A histidine, the only one at its site, sits on a β-strand of the DUF3710 domain-containing protein from a Pseudonocardiales bacterium, which served as the target for a 113-residue nanobody. All structures and effects on binding described here were computed predictions, and none was measured.

Target sequence: MFGRRRRQRHELVDGAFLDEEPAGGDEIRGEDAALVEGPYDAADAPVDDRPRLDLGSLRLLVPEGAQLQVEVDRGGPVRAVHLVVPQGQITVTAYAAPRSGGLWAAVARELAGQLRSDGARIGLHAGEWGREISAVTPDAVLRFLGVDGPRWMLRGVAAGSQAQADALAEALRDVVRATVVVRGPDPLPVRSALPLQLPEPLAEQLEQAAPQAKQGARAQPVARITQRGRRPGTARP

Starting nanobody: DVQLQASGGGSVQAGGSLRLSCVASQNVGPFFIMGWYRQVPGSQRERVALILAFRTFLAGSVEGRFTISRDNAKNSIYLQMNNLKPEDSAVYYCRAFDLGSYWGQGTQVTVSS

Modelled complex:
């Protein structure tokens, strides 16, 4: 069961007339009552025609104006996808999780303890899906959140400046809320990342643009890809 | 569990260079905080360098002399140590930090005057 928030409905009701309103309505609130926010398991994802980028284990709705950065292993699979937004950088990762749930709570507790032992200044926040963690280091503010789902846990991490920390956290929640997780049937060790794949057109674009990183003398293979008619700069490491 | 293997320590004269390597046993994720710490006997471990996705941080005492880098294809980070000084002598540990915290075994660096 996902820990989604439900809206208060009492602001829309005139208490003096509840019993006298037309039956056509349990009010005109079907949109609100039917609205289920994510993140979604693939089995429960709405058919909403939103243009999510299909990355195999994740379907991401890329925010307007965001730049997509892809980490790939040499000749290998996609390692990670990052969203560069005006507020900072966002990464979401799905992990294999037990059917019993509770993985994010355990991970968050361990993470908070480890950050404290490293001397980071942390904050603990109640979020819409559970505990969120902020960490302040001399060079960045980090925000962590997680969502337990069926046999998966979706973790979001954002990094940015302290001045934009609140906006960054909200941007992170917006990305997570729109995300669909595709666990698949294959057994995987708990806490292992679910595999990512690029859509074939983007994979071909990356192969044509990427230098030969296999030789090890080059920079890390990080490419910039946009899924809409925007053209990234030359994607060279 | 992620396991870290640090290597590349050794003995060198002051002014010399060494390169430390730290290899993770599996893909440690995209926002994995990795870094190098060092410890002189009787003291607490001190942070030397961190790498966080695309950003790096260096302790003031090593800035301009040390460089941290990452090779994601090899699940590795490196510490290039140039212009070494006797006060850089310590056991150096790598650390990876994502869903949990993992420490490598130390590698000894000894800088003779």
């Amino acid at each position: 069961m996902f820990g989604r928030r439900r809206r208060q409905r009492h602001e829309l009701v005139d208490g003096a007339f509840l019993d006298e309103e037309p039956a056509g309505g349990d009010e005109i609130r079907g949109e609100d009552a039917a609205l289920v926010e994510g993140p979604y398991d693939a089995a429960d994802a709405p058919v909403d025609d939103r243009p999510r980028l299909d990355l195999g284990s994740l379907r991401l709705l890329v925010p307007e104006g965001a730049q997509l950065q892809v980490e790939v292993d040499r000749g290998g699979p996609v390692r990670a996808v990052h969203l560069v937004v005006p507020q900072g950088q966002i990464t979401v990762t799905a992990y294999a999780a037990p059917r019993s749930g509770g993985l994010w709570a355990a991970v968050a507790r361990e993470l908070a303890g480890q950050l404290r032992s490293d001397g980071a200044r942390i904050g603990l926040h109640a979020g819409e899906w559970g505990r969120e963690i902020s960490a302040v280091t001399p060079d960045a503010v980090l925000r962590f959140l997680g969502v337990d789902g069926p046999r998966w846990m979706l973790r979001g991490v954002a990094a940015g400046s302290q001045a934009q920390a609140d906006a960054l956290a909200e941007a992170l929640r917006d990305v997570v809320r729109a995300t669909v997780v595709v666990r698949g049937p294959d057994p995987l060790p708990v806490r292992s990342a679910l595999p990512l794949q690029l859509p074939e057109p983007l994979a071909e674009q990356l192969e044509q643009a990427a230098p030969q990183a296999k030789q090890g003398a080059r920079a890390q293979p990080v490419a910039r890809i946009t899924q809409r008619g925007r053209r990234p700069g030359t994607a060279r490491p | 569990d992620v396991q870290l293997q640090a290597s590349g320590g050794g003995s060198v004269q002051a002014g010399g260079s060494l390169r430390l390597s730290c290899v993770a046993s599996q893909n440690v994720g995209p926002f994995f905080i990795m870094g190098w710490y060092r410890q002189v006997p009787g003291s607490q471990r001190e942070r030397v360098a961190l790498i966080l996705a695309f950003r790096t941080f260096l302790a003031g005492s090593v800035e301009g002399r040390f460089t941290i880098s990452r090779d994601n294809a090899k699940n590795s980070i490196y510490l290039q140590m140039n212009n070494l000084k006797p006060e850089d002598s310590a056991v150096y540990y790598c650390r990876a930090f994502d869903l949990g915290s993992y420490w490598g075994q130390g590698t000894q660096v000894t800088v003779s005057s």

Residues were numbered sequentially along each chain, without an antibody numbering scheme. Each round mutated the best nanobody so far, termed the parent. The starting design had no reliable modelled pose.

## Round 1

Following Pro30Phe+Leu99Phe, predicted binding was reduced. These mutations added aromatic bulk to CDR1 and CDR3, but neither parent nor variant docked convincingly, so contacts offered no explanation.

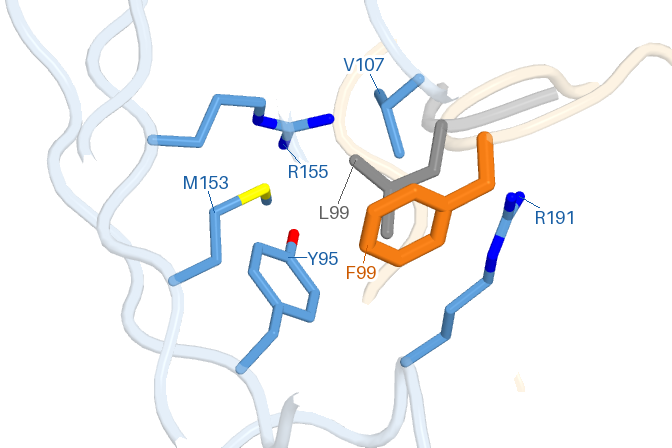
Leu99Phe is shown with target Tyr95, Val107, Met153, Arg155 and Arg191, with the old side chain gray, the new one orange and target residues blue. These views use one predicted model apiece and draw its polar contacts as dashes; the text counts only contacts that most of the models share.

## Round 2

Had Phe54Asp+Phe97Gln been made, binding would probably have been compromised. Aromatic residues in CDR2 and CDR3 became polar, again without a pose to interpret.

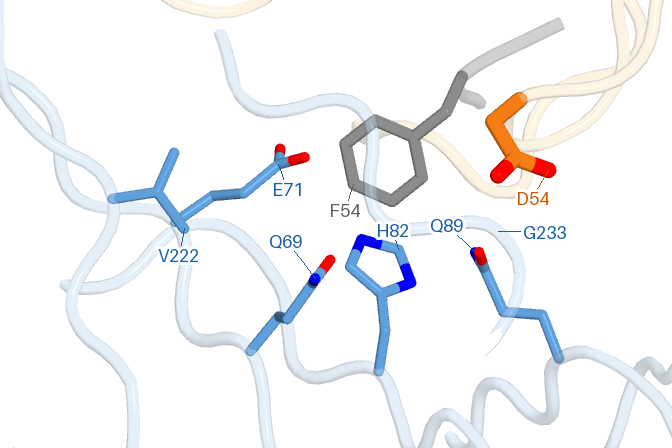
Phe54Asp is shown with target Gln69, Glu71, His82 and Gln89.

## Round 3

For Leu52Arg+Phe57Leu+Phe97Tyr, the predicted verdict was unfavorable. CDR2 gained a charge and lost a ring, and CDR3 gained a hydroxyl, but the nanobody's placement remained uncertain.

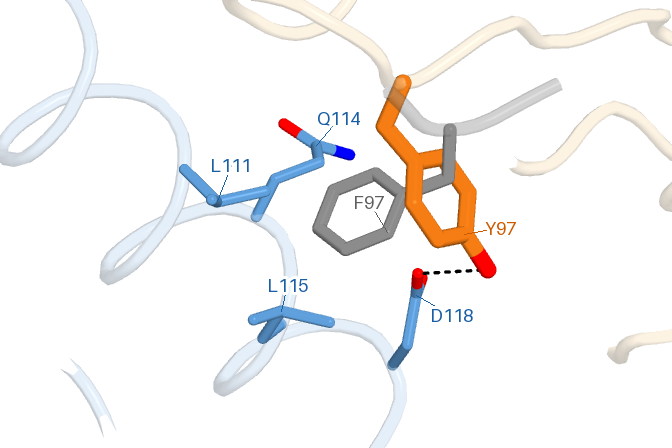
Phe97Tyr is shown with target Leu111, Gln114, Leu115 and Asp118.

## Round 4

Following Asn27Arg+Pro30Val+Asp98Glu, predicted binding was essentially unaltered. These CDR1 and CDR3 mutations produced no dependable pose, and the starting design remained the parent.

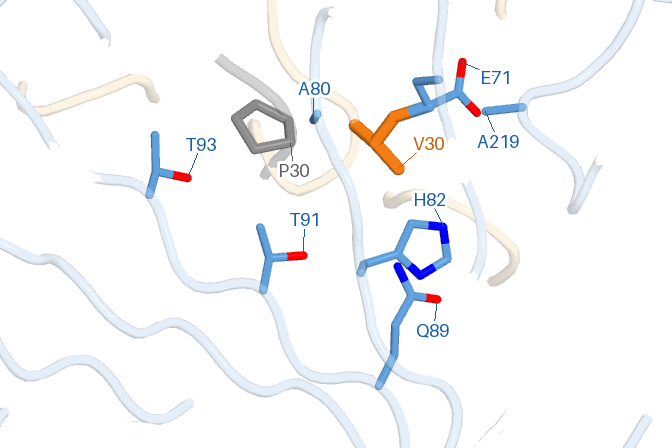
Pro30Val is shown with target Ala80, His82, Thr91 and Thr93.

## Round 5

With Ala53Leu+Phe57Ser, binding would probably have been greatly improved. A credible pose emerged, in which CDR2's Leu53 packed against target Gln89 and Ser57 hydrogen-bonded to Asp139 in a target loop. Leucine plausibly offered more reach toward the strand, and serine a polar partner for the carboxylate, although their contributions could not be separated. Both were carried forward.

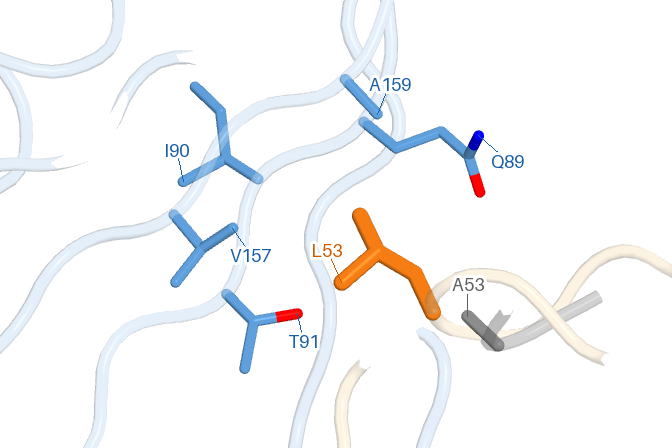
Ala53Leu is shown with target Gln89, Ile90, Thr91, Val157 and Ala159.

## Round 6

For Pro30Asn+Leu53Ser, the predicted verdict was strongly unfavorable. In the parent, Pro30 had rested on target Ala80 and Leu53 on target Gln89. With both made polar, the pose became unreliable, suggesting that at least one of these nonpolar contacts mattered.

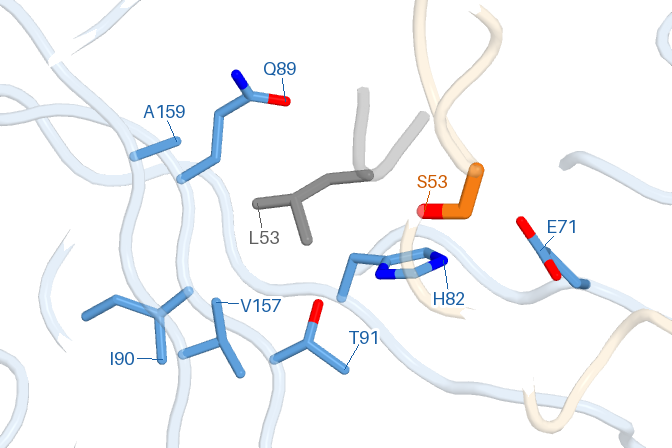
Leu53Ser, laid onto the parent's pose, is shown with target His82, Gln89, Thr91 and Val157.

## Round 7

Following Phe54Leu, predicted binding was greatly enhanced. The CDR2 phenylalanine had packed against target Gln69, His82, Val84 and Gln89. Leucine gave up Val84, kept the others and added a backbone hydrogen bond to Gln89, while the neighboring Leu53 reached target Ala158. The smaller side chain may have let the loop settle closer to the strands. This variant became the parent.

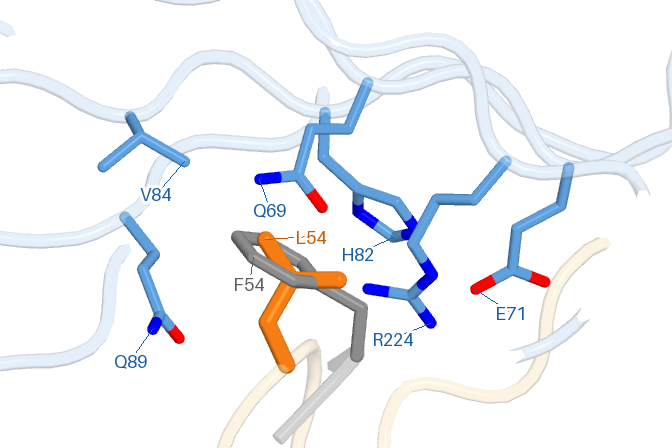
Phe54Leu is shown with target Gln69, His82, Val84 and Gln89.

## Round 8

Had Phe32Trp+Arg95Trp+Asp98Tyr been made, binding would probably have been severely compromised. Phe32 had packed against target Leu111 and Phe144. In CDR3, Arg95 had formed a salt bridge with target Asp118, and Asp98 another with target Arg155, besides hydrogen-bonding to target Tyr95. The variant had no trustworthy pose. Removing those charge pairs was a likely cause, although no mutation was tested alone.

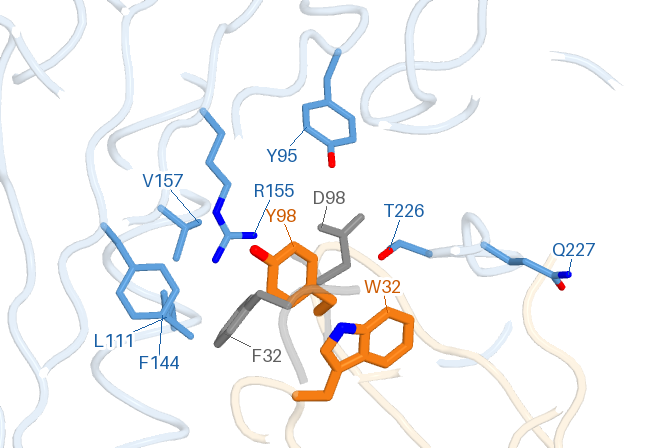
Asp98Tyr and Phe32Trp are shown with target Tyr95, Leu111, Phe144, Arg155 and Val157.

## Round 9

For Pro30Ile+Phe32Trp, the predicted verdict was unfavorable. Pro30 had lain against target Thr93 and Ala193, whereas isoleucine only grazed target Arg79 and Arg155. Trp32 kept target Leu111 and Phe144 and added Leu142 and Val157. Asn27 engaged target Arg79 and Leu99 met target Val107, but Phe97 left target Leu115. This mixture of gains and losses did not clearly explain the decline, and the pair was not adopted in this round.

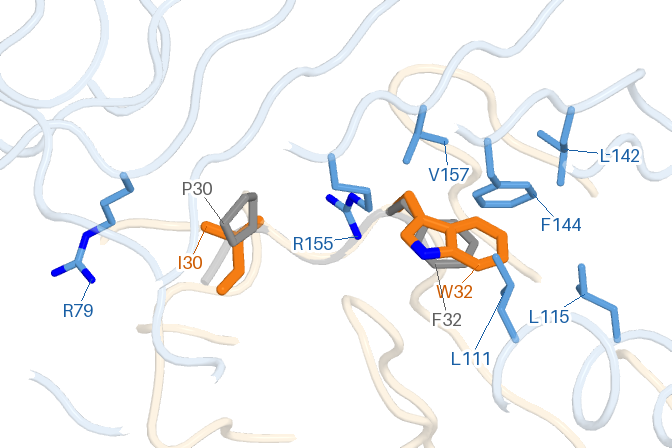
Phe32Trp and Pro30Ile are shown with target Arg79, Leu111, Leu142, Phe144 and Val157.

## Round 10

Following Phe32Tyr+Leu53Trp, predicted binding was sharply reduced. The pose shifted, and Tyr32 traded target Leu111 and Phe144 for Val157. Trp53 kept target Gln89 but exchanged Ala158 and Ala159 for His82, Thr91 and Val157. Both the Leu54 backbone bond and the Arg55 packing with target Gln89 disappeared. The indole may have displaced CDR2, or the hydroxyl may have suited its nonpolar surroundings poorly.

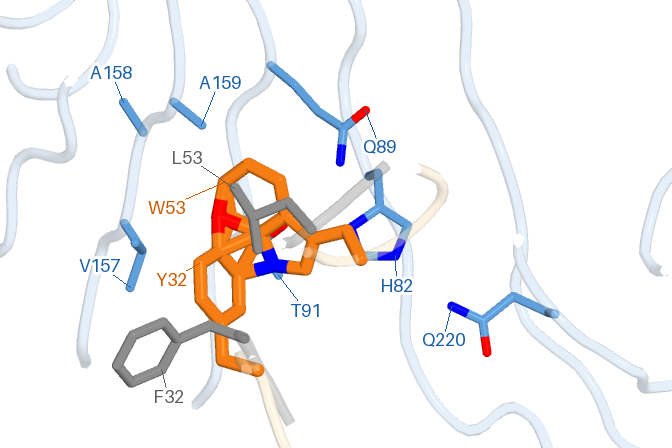
Leu53Trp and Phe32Tyr are shown with target His82, Gln89, Thr91, Val157 and Ala159.

## Round 11

With Pro30Ile+Leu99Phe, binding would probably have been much weaker. Ile30 gave up proline's contacts and merely brushed target Arg79 and Ala80. Phe99 retained leucine's contacts with target Tyr95, Met153 and Arg191, but swapped Arg155 for Val107. Asp98 lost its backbone bond to target Arg155, and Leu52 left target Leu142. The ring may have pushed CDR3 out of position, though it was never tested alone.

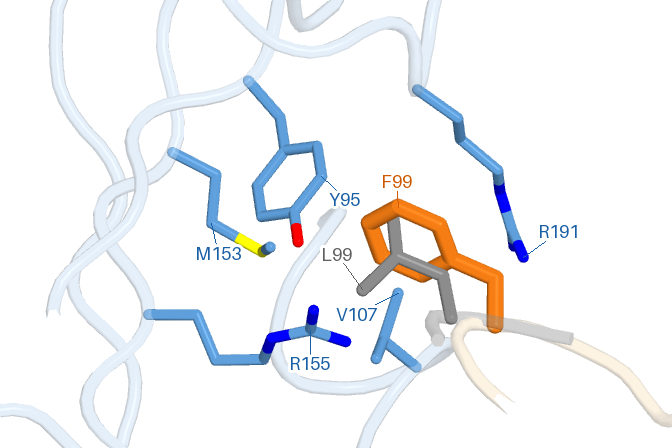
Leu99Phe is shown with target Tyr95, Val107, Met153, Arg155 and Arg191.

## Round 12

For Ile33Leu+Gly100Asp, the predicted verdict was favorable. Position 33 in CDR1 made no persistent target contact before or after. Gly100 in CDR3 had made none either, but aspartate formed a salt bridge with target Arg191, which perhaps outweighed repulsion from nearby target Glu110. Arg55 gained target Ala159 and Gly160, and Leu99 gained target Val107, while Leu52 lost target Leu142. An indirect contribution from Leu33 remained possible, and both mutations were retained.

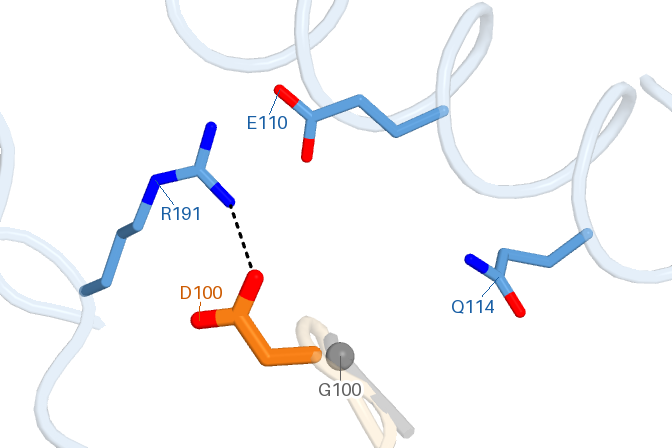
Gly100Asp is shown with target Glu110, Gln114 and Arg191.

## Round 13

Following Pro30Asp+Leu53Asp, predicted binding fell steeply. Asp30 exchanged packing against target Thr93 for a salt bridge with target Arg79. Asp53 hydrogen-bonded to target His82, Gln89 and Thr91, but abandoned leucine's contacts with Val157, Ala158 and Ala159. Tyr37 gained a hydrogen bond to target Asp118, whereas Phe32 left target Leu111, Arg55 left target Gly160 and Leu54 lost its backbone bond. The new polar contacts apparently could not repay the lost packing and the cost of desolvating carboxylates.

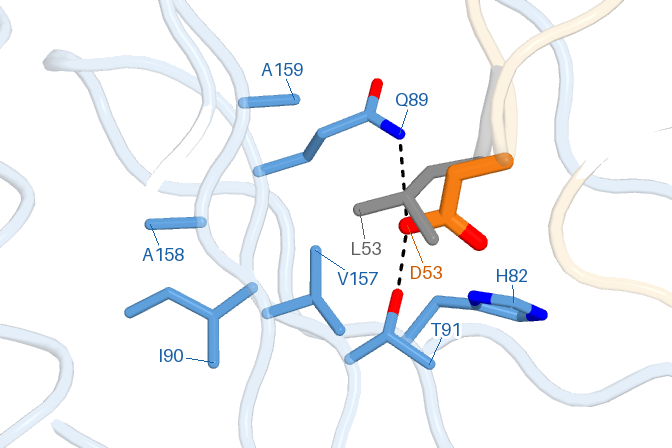
Leu53Asp is shown with target His82, Gln89, Thr91, Val157, Ala158 and Ala159.

## Round 14

Had Pro30Ile+Phe32Trp+Thr56Pro been made, binding would probably have been improved. Ile30 left target Thr93 and only skimmed Arg79 and Arg155. Trp32 kept target Phe144 and Val157 while trading Leu111 for Leu142. Asn27 hydrogen-bonded to the backbone of target Arg79, Leu53 reached target His82, and Phe97 lost target Leu115.

Position 56 had no lasting target contact as either residue, although proline may have stiffened CDR2. The same CDR1 pair had fared worse in round 9, so the difference could have come from Pro56, from the parent's Leu33 and Asp100, or from their combination. All three mutations were kept.

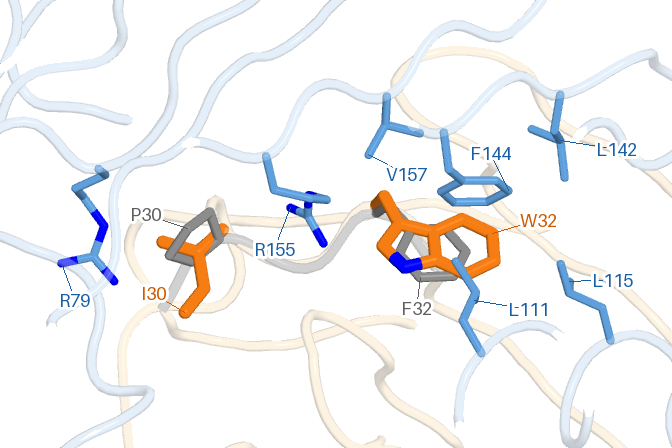
Phe32Trp and Pro30Ile are shown with target Arg79, Leu142, Phe144, Arg155 and Val157.

## The final design and the target's preferences

The best design overall carried Pro30Ile+Phe32Trp+Ile33Leu+Ala53Leu+Phe54Leu+Thr56Pro+Phe57Ser+Gly100Asp. It had a confidently modelled interface and far better predicted binding than the start.

Final nanobody: DVQLQASGGGSVQAGGSLRLSCVASQNVGIFWLMGWYRQVPGSQRERVALILLLRPSLAGSVEGRFTISRDNAKNSIYLQMNNLKPEDSAVYYCRAFDLDSYWGQGTQVTVSS

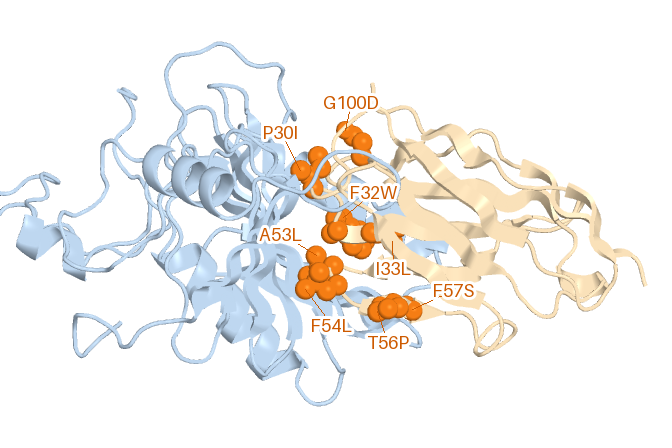
The final complex is shown with the target pale blue, the nanobody pale orange and the side chains that differ from the start as orange spheres.

The predictions favored medium-sized aliphatic side chains in CDR2. Leu53 covered the target's strands at His82, Gln89 to Thr91 and Val157 to Ala159. Leu54, the only mutation tested alone, lay against target His82 and Gln89. Further nonpolar packing came from Trp32 on target Leu142, Phe144 and Val157, from Phe97 on target Leu111 and Gln114, and from Leu99 on target Tyr95, Val107, Met153 and Arg191.

Around this packing, the models favored complementary polar groups. Ser57 and framework Arg47 faced target Asp139, Arg95 paired with target Asp118, and Asp100 paired with target Arg191. Asp98 held target Arg155 through a backbone bond, while Asn27 and framework Asn72 and Asn75 engaged target Arg79.

The predictions disfavored variants with serine, aspartate or tryptophan at nanobody position 53, tyrosine at 32, phenylalanine at 99, or aromatic replacements of Arg95 and Asp98. Each of these came with other mutations, so the individual warnings remained tentative. Overall, the modelled target preferred well-fitted nonpolar packing flanked by matched charges, and extra bulk or hydrogen bonds were a poor exchange when they disturbed that fit.